Side-chain swaps in a nanobody against a RelE/StbE toxin

The target is a bacterial type II toxin-antitoxin system mRNA interferase toxin of the RelE/StbE family.

Target sequence: MAAYRVVLTPAAERQLAKMPHQAREMVAAVLVALGTNPRPTGCIKLSGTEDLWRIRVRQYRVIYQILDAELIVTIVKVGDRKDVYR

Starting nanobody, numbered sequentially along the chain: QVQLVETGGGLVQAGGSLRLSCAASGSTFSSYVMGWFRQAPGKEREFVATIGGSGDDTYYADSVKGRFTISRDNGKNMVYLQMHSLKPEDTAIYYCAAIDPDDIGGGDGAAYWGQGTQVTVSS

Backbone model:
């Protein structure tokens, strides 16, 4: 039972900074929770070779990578559903 | 930096109630999202509840909805977790967390943590 270190890509940092204040607060709490359990109920593994995961927070989406060997969760993208898949 | 101290844990019978408190010291309390997490023996630390800086925006894990209430008093730098209808499955160490939404990837990780307070629910 290990805690994961949560890191954000520069893109994810910019995306989080653009959110309305209350949305940013709620998303931030979910990101911290991913560090304690990166595979919570409601997460979905995205198809492909990058081992990417998605979790929903109201209308927002968090795209992240889990590196079990390093105990790192990397937040790749964060944003409204219409923006995060661009 | 923020330092967090939890109090209010203890032994309670199933169906009972407890109120946990978290006292924060250090810099601007109202700018942090505050939360409660818990860790039962042999399990990963799990999310319980969070409350935004203004106190208006709360979010709960499904397992505690309707039984637990998070609140904060920014004048006293306090966060509370009111627990009702306690079950043996609620037995855990409960941790207070302070989350800076503008600095999640910062040096010491995503959050500041308290030392924890033990809650034991007997059947």

Every structure and every change in binding described here is a computer prediction, and none has been measured.

The first design makes the swap Gly107Arg in the nanobody's CDR3 loop, where the glycine has no lasting contact with the target. It is expected to enhance affinity and becomes the running best. The new arginine only grazes the target's Arg5, and so faint a contact between like charges does not explain the gain.

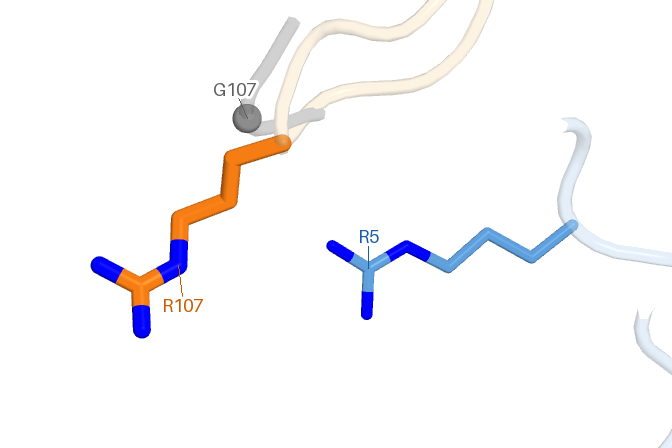
Gly107Arg near the target's Arg5, with the old residue in gray, the new one in orange and target residues in blue. Dashes in these pictures mark polar contacts in a single prediction; a bond that most other predictions lack is treated as absent in the text.

Next comes Gly53Ser/Tyr59Ala in CDR2. Gly53 hydrogen bonds through its backbone to the target's Glu25, while Tyr59 lies against the target's Met26 and Arg58. The pair is expected to enhance affinity, and both swaps join the running best. Ser53 keeps the backbone bond and adds another hydrogen bond to Glu25, whereas Ala59 loses the tyrosine's contacts. In the nanobody framework, Arg45 picks up the target's Met1 and Glu44 leaves its Asn37. A hydroxyl is a natural partner for a carboxylate, but neither swap is tested alone, so the credit cannot be assigned.

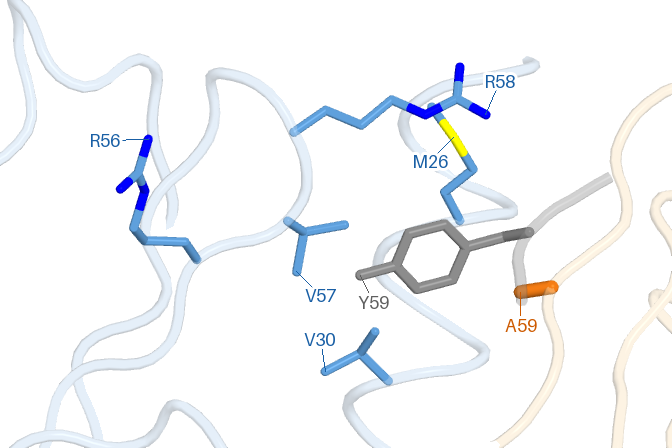
Tyr59Ala, with target residues including Met26, Val30 and Arg58.

Ala111Gly removes a CDR3 methyl group that rests on the target's Val32. The expected result is reduced affinity, so the alanine stays. Glycine makes no stable contact, which suggests that even this small piece of hydrophobic cover matters. The extra backbone flexibility may also carry a cost.

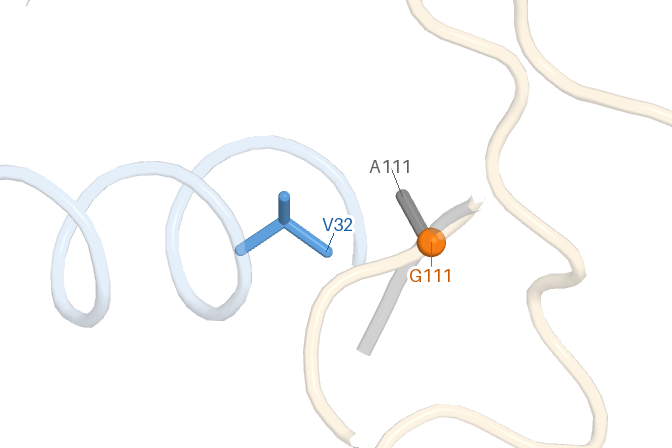
Ala111Gly beside the target's Val32.

Ile99Pro changes a CDR3 residue that covers Ala28, Ala29 and Val32, a nonpolar patch on a target helix. This design is expected to reduce affinity greatly and is dropped. The model cannot place it on the target with confidence. Proline lacks isoleucine's reach and constrains the backbone, so it may spoil both the packing and the shape of the loop.

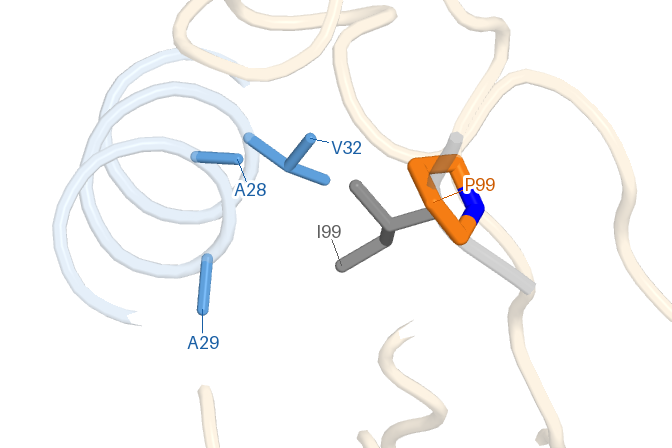
Ile99Pro laid onto the earlier design's pose, with the target's Ala28, Ala29 and Val32.

Asp56Ser/Arg107Ser replaces a CDR2 aspartate that has no regular partner on the target, along with the arginine that grazes the target's Arg5. Affinity is expected to stay about the same, and the running best stands. Neither serine settles against the target. Both positions appear to be peripheral, with charges that can be given up together at little cost.

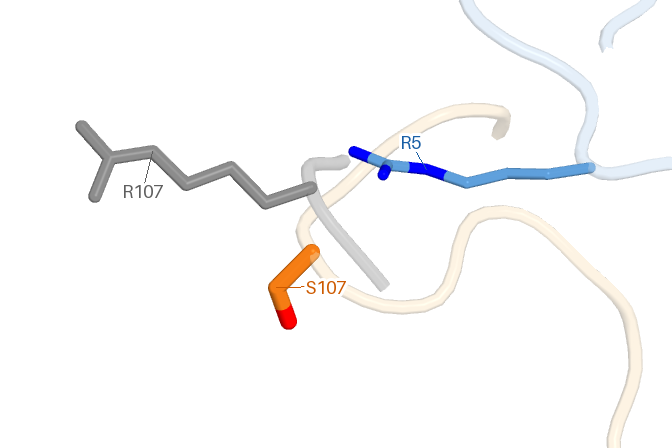
Arg107Ser near the target's Arg5.

In CDR3, Pro101 sits against the target's Glu25, and the next design is Pro101Lys. It is expected to leave affinity essentially unchanged, so proline is retained. The lysine lies along the target's His21, Arg24 and Glu25 without forming a salt bridge. Its wider contact may be offset by the loss of proline's rigidity, or by placing a positive charge near Arg24.

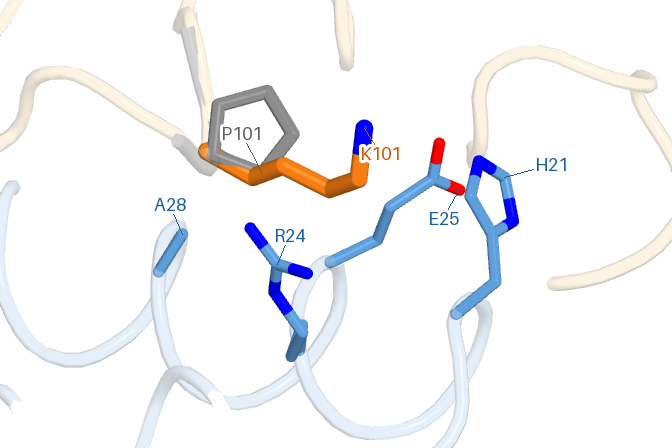
Pro101Lys with the target's His21, Arg24, Glu25 and Ala28.

Ile99Val takes one carbon off the isoleucine that spans the target's Ala28, Ala29 and Val32. This is expected to reduce affinity, and Ile99 remains. Valine still meets Ala28 and Val32 but no longer reaches Ala29. Alanines offer little side chain of their own, so the nanobody probably has to supply the length that closes the gap.

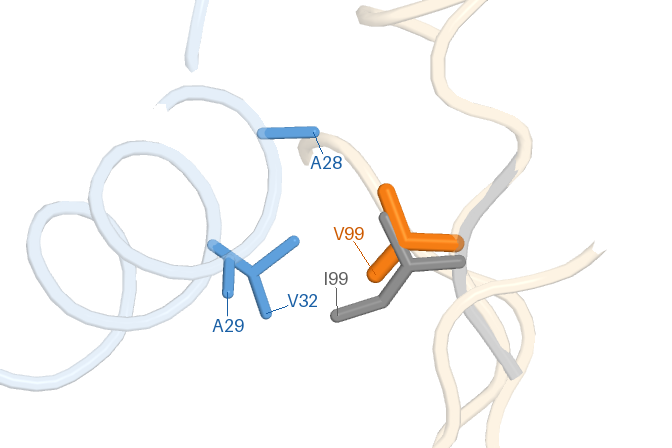
Ile99Val against the target's Ala28, Ala29 and Val32.

In CDR1, Ser31Asn alters a residue that only skims the target's Glu25. No real change in affinity is expected, and the swap is not kept. Asparagine makes the same marginal contact, as might be anticipated at the rim of an interface. Elsewhere, the nanobody's Gly106 gains a backbone hydrogen bond with the target's Val6, to no evident benefit.

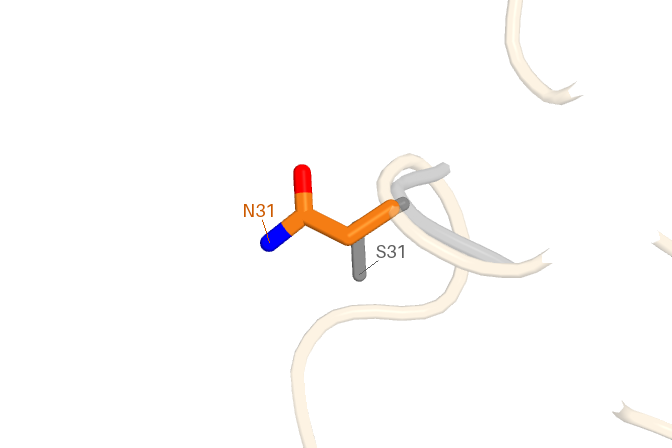
Ser31Asn, with no target residue close enough to be drawn.

Arg107Gly restores the original glycine, removing the arginine's light contact with the target's Arg5. Affinity is expected to hold about level, so the running best keeps Arg107. The glycine again has no stable contact. This casts doubt on the first design's gain: with the CDR2 swaps in place, the arginine seems to contribute little.

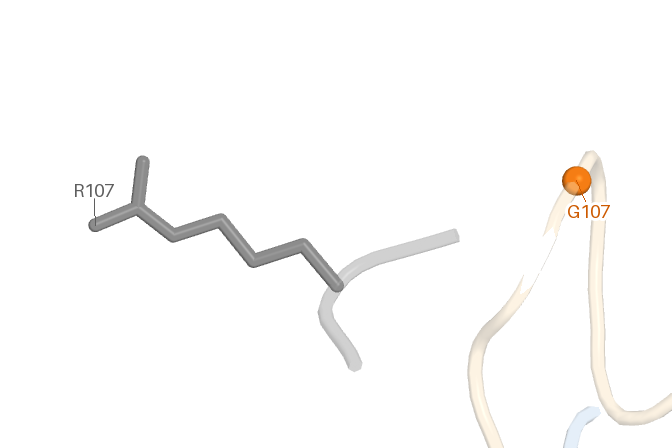
Arg107Gly, with the old binder laid onto the new pose and no target residue close enough to be drawn.

Ser53Tyr puts an aromatic ring in place of the CDR2 serine that hydrogen bonds to the target's Glu25 through both backbone and side chain. It is expected to reduce affinity sharply and is set aside. No reliable binding arrangement emerges. Tyrosine also has a hydroxyl, but carries it much farther out, and the ring is probably too large for a position so close to the helix.

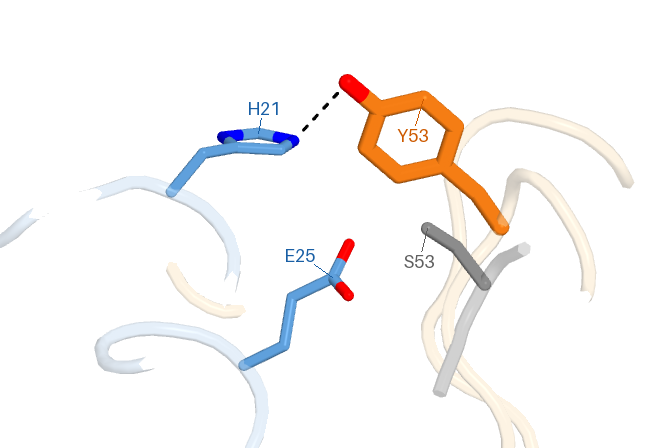
Ser53Tyr with the target's His21 and Glu25.

Asp57Leu/Gly106Ser combines a swap in CDR2, where Asp57 lightly brushes the target's Gln22 and Arg58, with one in CDR3, where Gly106 has no consistent contact. Together they are expected to reduce affinity greatly, and neither is carried forward. Leu57 lies against the target's Gln22 and Met26, Ser106 finds no partner, and the nanobody's Arg45 loses the target's Met1. Losing a negative charge near Arg58 could hurt, as could losing a flexible glycine, but this design cannot separate the two.

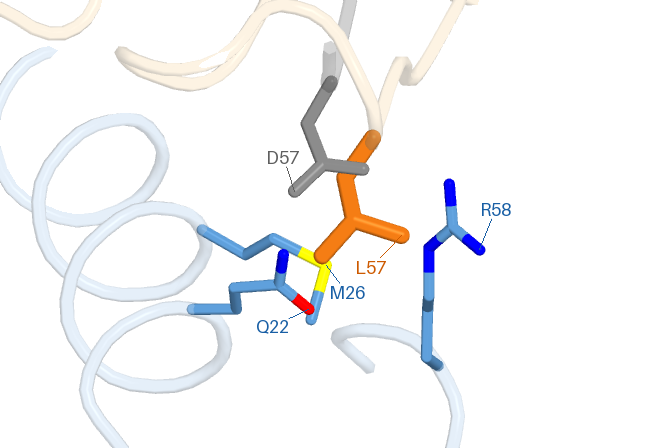
Asp57Leu with the target's Gln22, Met26 and Arg58.

In Gly52Leu/Arg107Ser, both old residues are in marginal contact with the target, CDR2's Gly52 with Glu25 and CDR3's Arg107 with Arg5. The expected affinity is about the same, leaving the running best as it is. Leu52 fits against the target's Gln22, Glu25 and Met26, while Ser107 makes no lasting contact. The target's Met1 trades the nanobody's Arg45 for Glu44. There seems to be room for leucine, though covering this largely polar surface brings no clear reward.

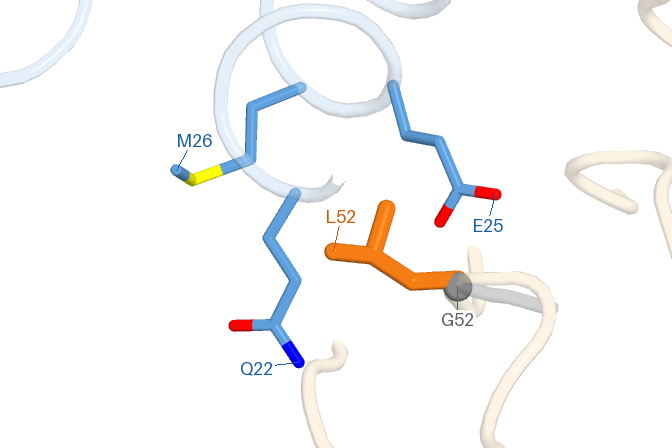
Gly52Leu with the target's Gln22, Glu25 and Met26.

Ser53Asn puts a somewhat larger polar side chain on the residue that hydrogen bonds to the target's Glu25. The swap is expected to reduce affinity by a wide margin, so serine stays. Asparagine keeps the bonds to Glu25, presses against it and adds a hydrogen bond to the target's His21, so the contacts alone do not account for the loss. Taken with the tyrosine result, it suggests that position 53 needs to be small.

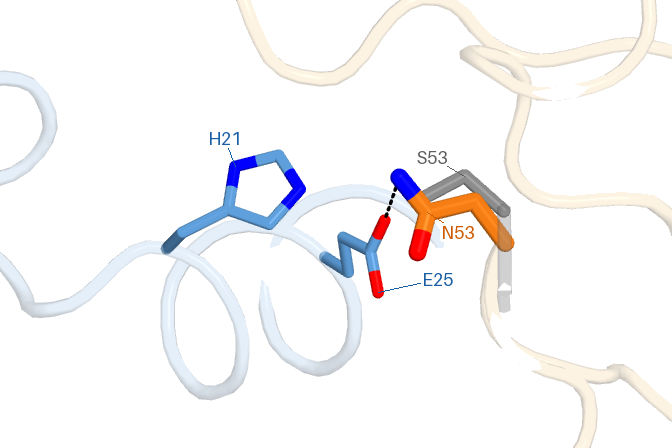
Ser53Asn with the target's His21 and Glu25.

Ala111Val enlarges the CDR3 side chain that rests on the target's Val32. Affinity is expected to be much as before, and the swap is not adopted. Valine maintains the contact, while the nanobody's Ile99 slips off the target's Ala28. Since glycine fares worse here and valine no better, a methyl group appears to be enough.

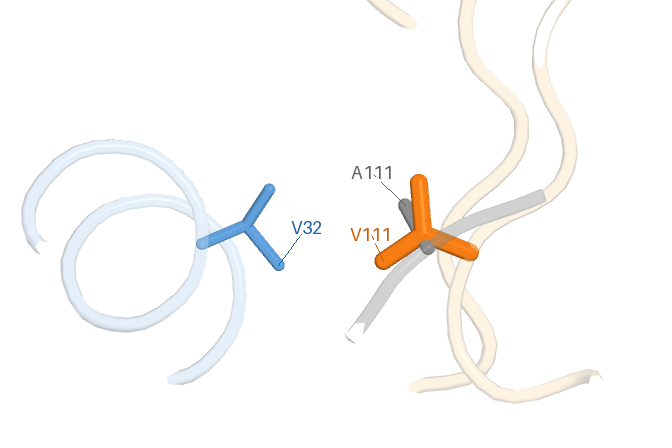
Ala111Val beside the target's Val32.

Gly52Arg brings a long, positively charged side chain to the CDR2 position that just reaches the target's Glu25. A large reduction in affinity is expected, and Gly52 is retained. Despite the nearby negative charge, the model finds no convincing way to dock this design. Leucine is tolerated here, at least alongside Arg107Ser, so the trouble is probably arginine's greater length or the cost of burying its charge.

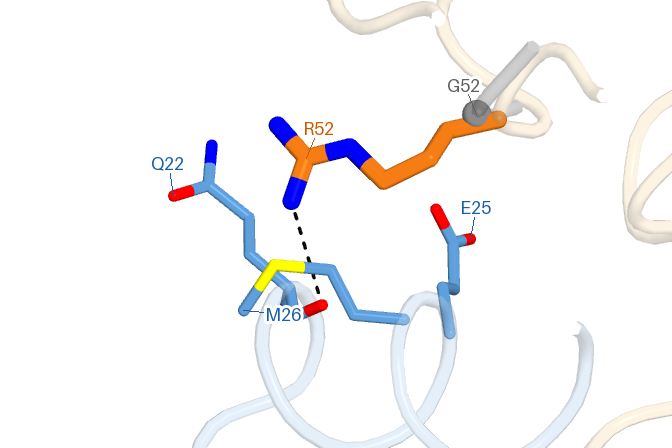
Gly52Arg with the target's Gln22, Glu25 and Met26.

Asp56Glu lengthens the CDR2 aspartate that has no persistent contact with the target. It is expected to make little difference to affinity, and the running best is unchanged. Glutamate finds no partner either. With serine also tolerated in the earlier pair of swaps, this position likely faces mostly solvent.

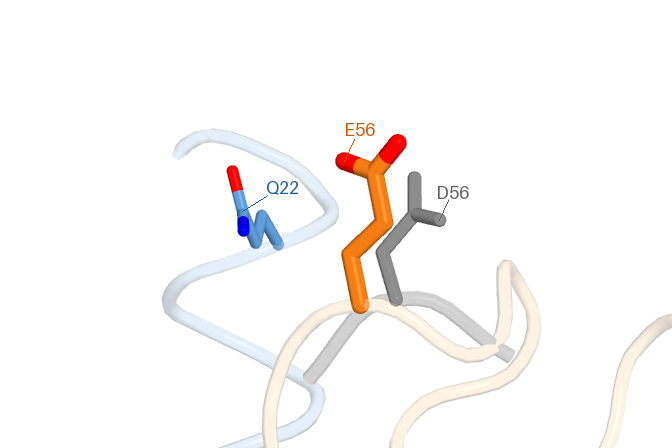
Asp56Glu near the target's Gln22.

Val33Met changes a CDR1 residue that sits against the target's Glu25. This design is expected to reduce affinity greatly and is discarded. Methionine keeps that contact and extends to the target's Ala29, but the nanobody's Ile99 loses both Ala28 and Ala29. The longer side chain seems to crowd out a neighbor whose packing is worth more than its own.

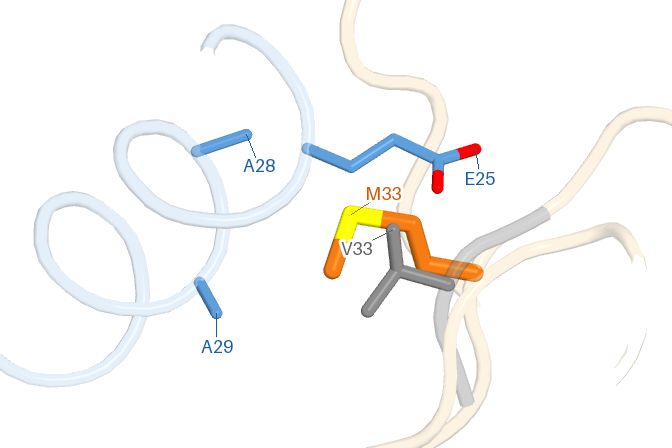
Val33Met with the target's Glu25, Ala28 and Ala29.

Gly109Phe places an aromatic ring at a CDR3 position that has no stable contact with the target. It is expected to enhance affinity and becomes the running best. The phenylalanine nestles against the target's Leu8, Ala28, Leu31 and Val32, and forms a backbone-to-backbone hydrogen bond with its Val6. The nanobody's Ile104 gives up Ala28 and Leu31 and moves to the target's Leu16. The ring probably suits this hydrophobic site between strand and helix, letting the loop cover more nonpolar surface while anchoring to the strand.

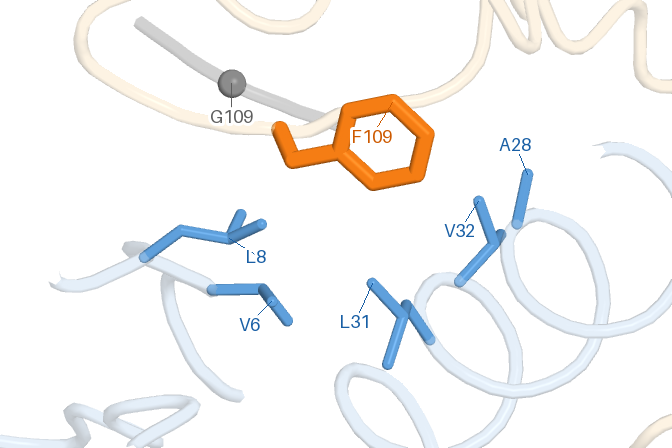
Gly109Phe with the target's Val6, Leu8, Ala28, Leu31 and Val32.

The best design overall therefore carries Gly53Ser/Tyr59Ala/Gly107Arg/Gly109Phe. Its interface is modelled with confidence, and it is expected to have much higher affinity than the starting nanobody.

Final sequence: QVQLVETGGGLVQAGGSLRLSCAASGSTFSSYVMGWFRQAPGKEREFVATIGSSGDDTAYADSVKGRFTISRDNGKNMVYLQMHSLKPEDTAIYYCAAIDPDDIGGRDFAAYWGQGTQVTVSS

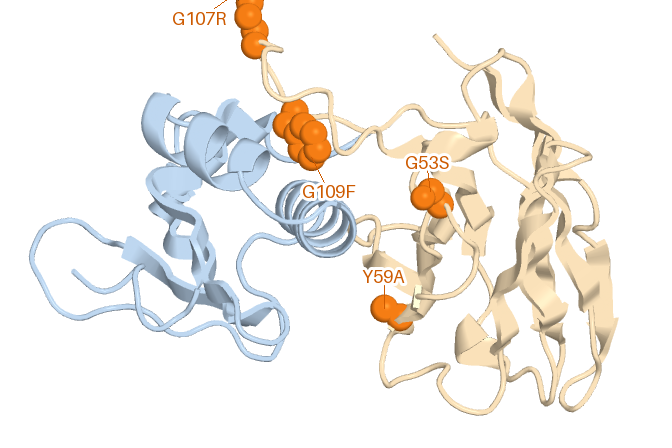
The whole final complex, with the target in pale blue, the nanobody in pale orange and the side chains that differ from the start as orange spheres.

The predictions favor a binder that covers the nonpolar face of the target's helix from Ala28 to Ala33, together with the adjoining Leu8. On the nanobody, that means an isoleucine at 99 to span Ala28, Ala29 and Val32, a phenylalanine at 109 to reach Leu8 and Leu31, and a small hydrophobic side chain at 111 against Val32. The framework's Phe37 and Trp113 also meet Val32, Thr50 rests on Ala29, and Ile104 extends the contact to the target's Glu13, Leu16 and Ala17.

Around that core, the favored design matches the target's polar groups. Its compact Ser53 hydrogen bonds to Glu25, which is also flanked by the nanobody's Val33 and Pro101. The nanobody's Asp102 and Asp108 form salt bridges with the target's Arg24 and Arg5, Asp57 hydrogen bonds to Gln22, and Arg45 makes a backbone hydrogen bond with Thr36, though none of these four is tested on its own. Nanobody positions 31, 56, 101 and 107 show little preference in the later comparisons.

The predictions argue against shortening Ile99 or replacing it with proline, stripping position 111 to glycine, and combining Asp57Leu with Gly106Ser. They also disfavor crowding the target's Glu25 with methionine at 33, arginine at 52, or asparagine or tyrosine at 53. Added bulk is favored where it fills an open hydrophobic site, and extra contacts elsewhere are no guarantee of higher predicted affinity.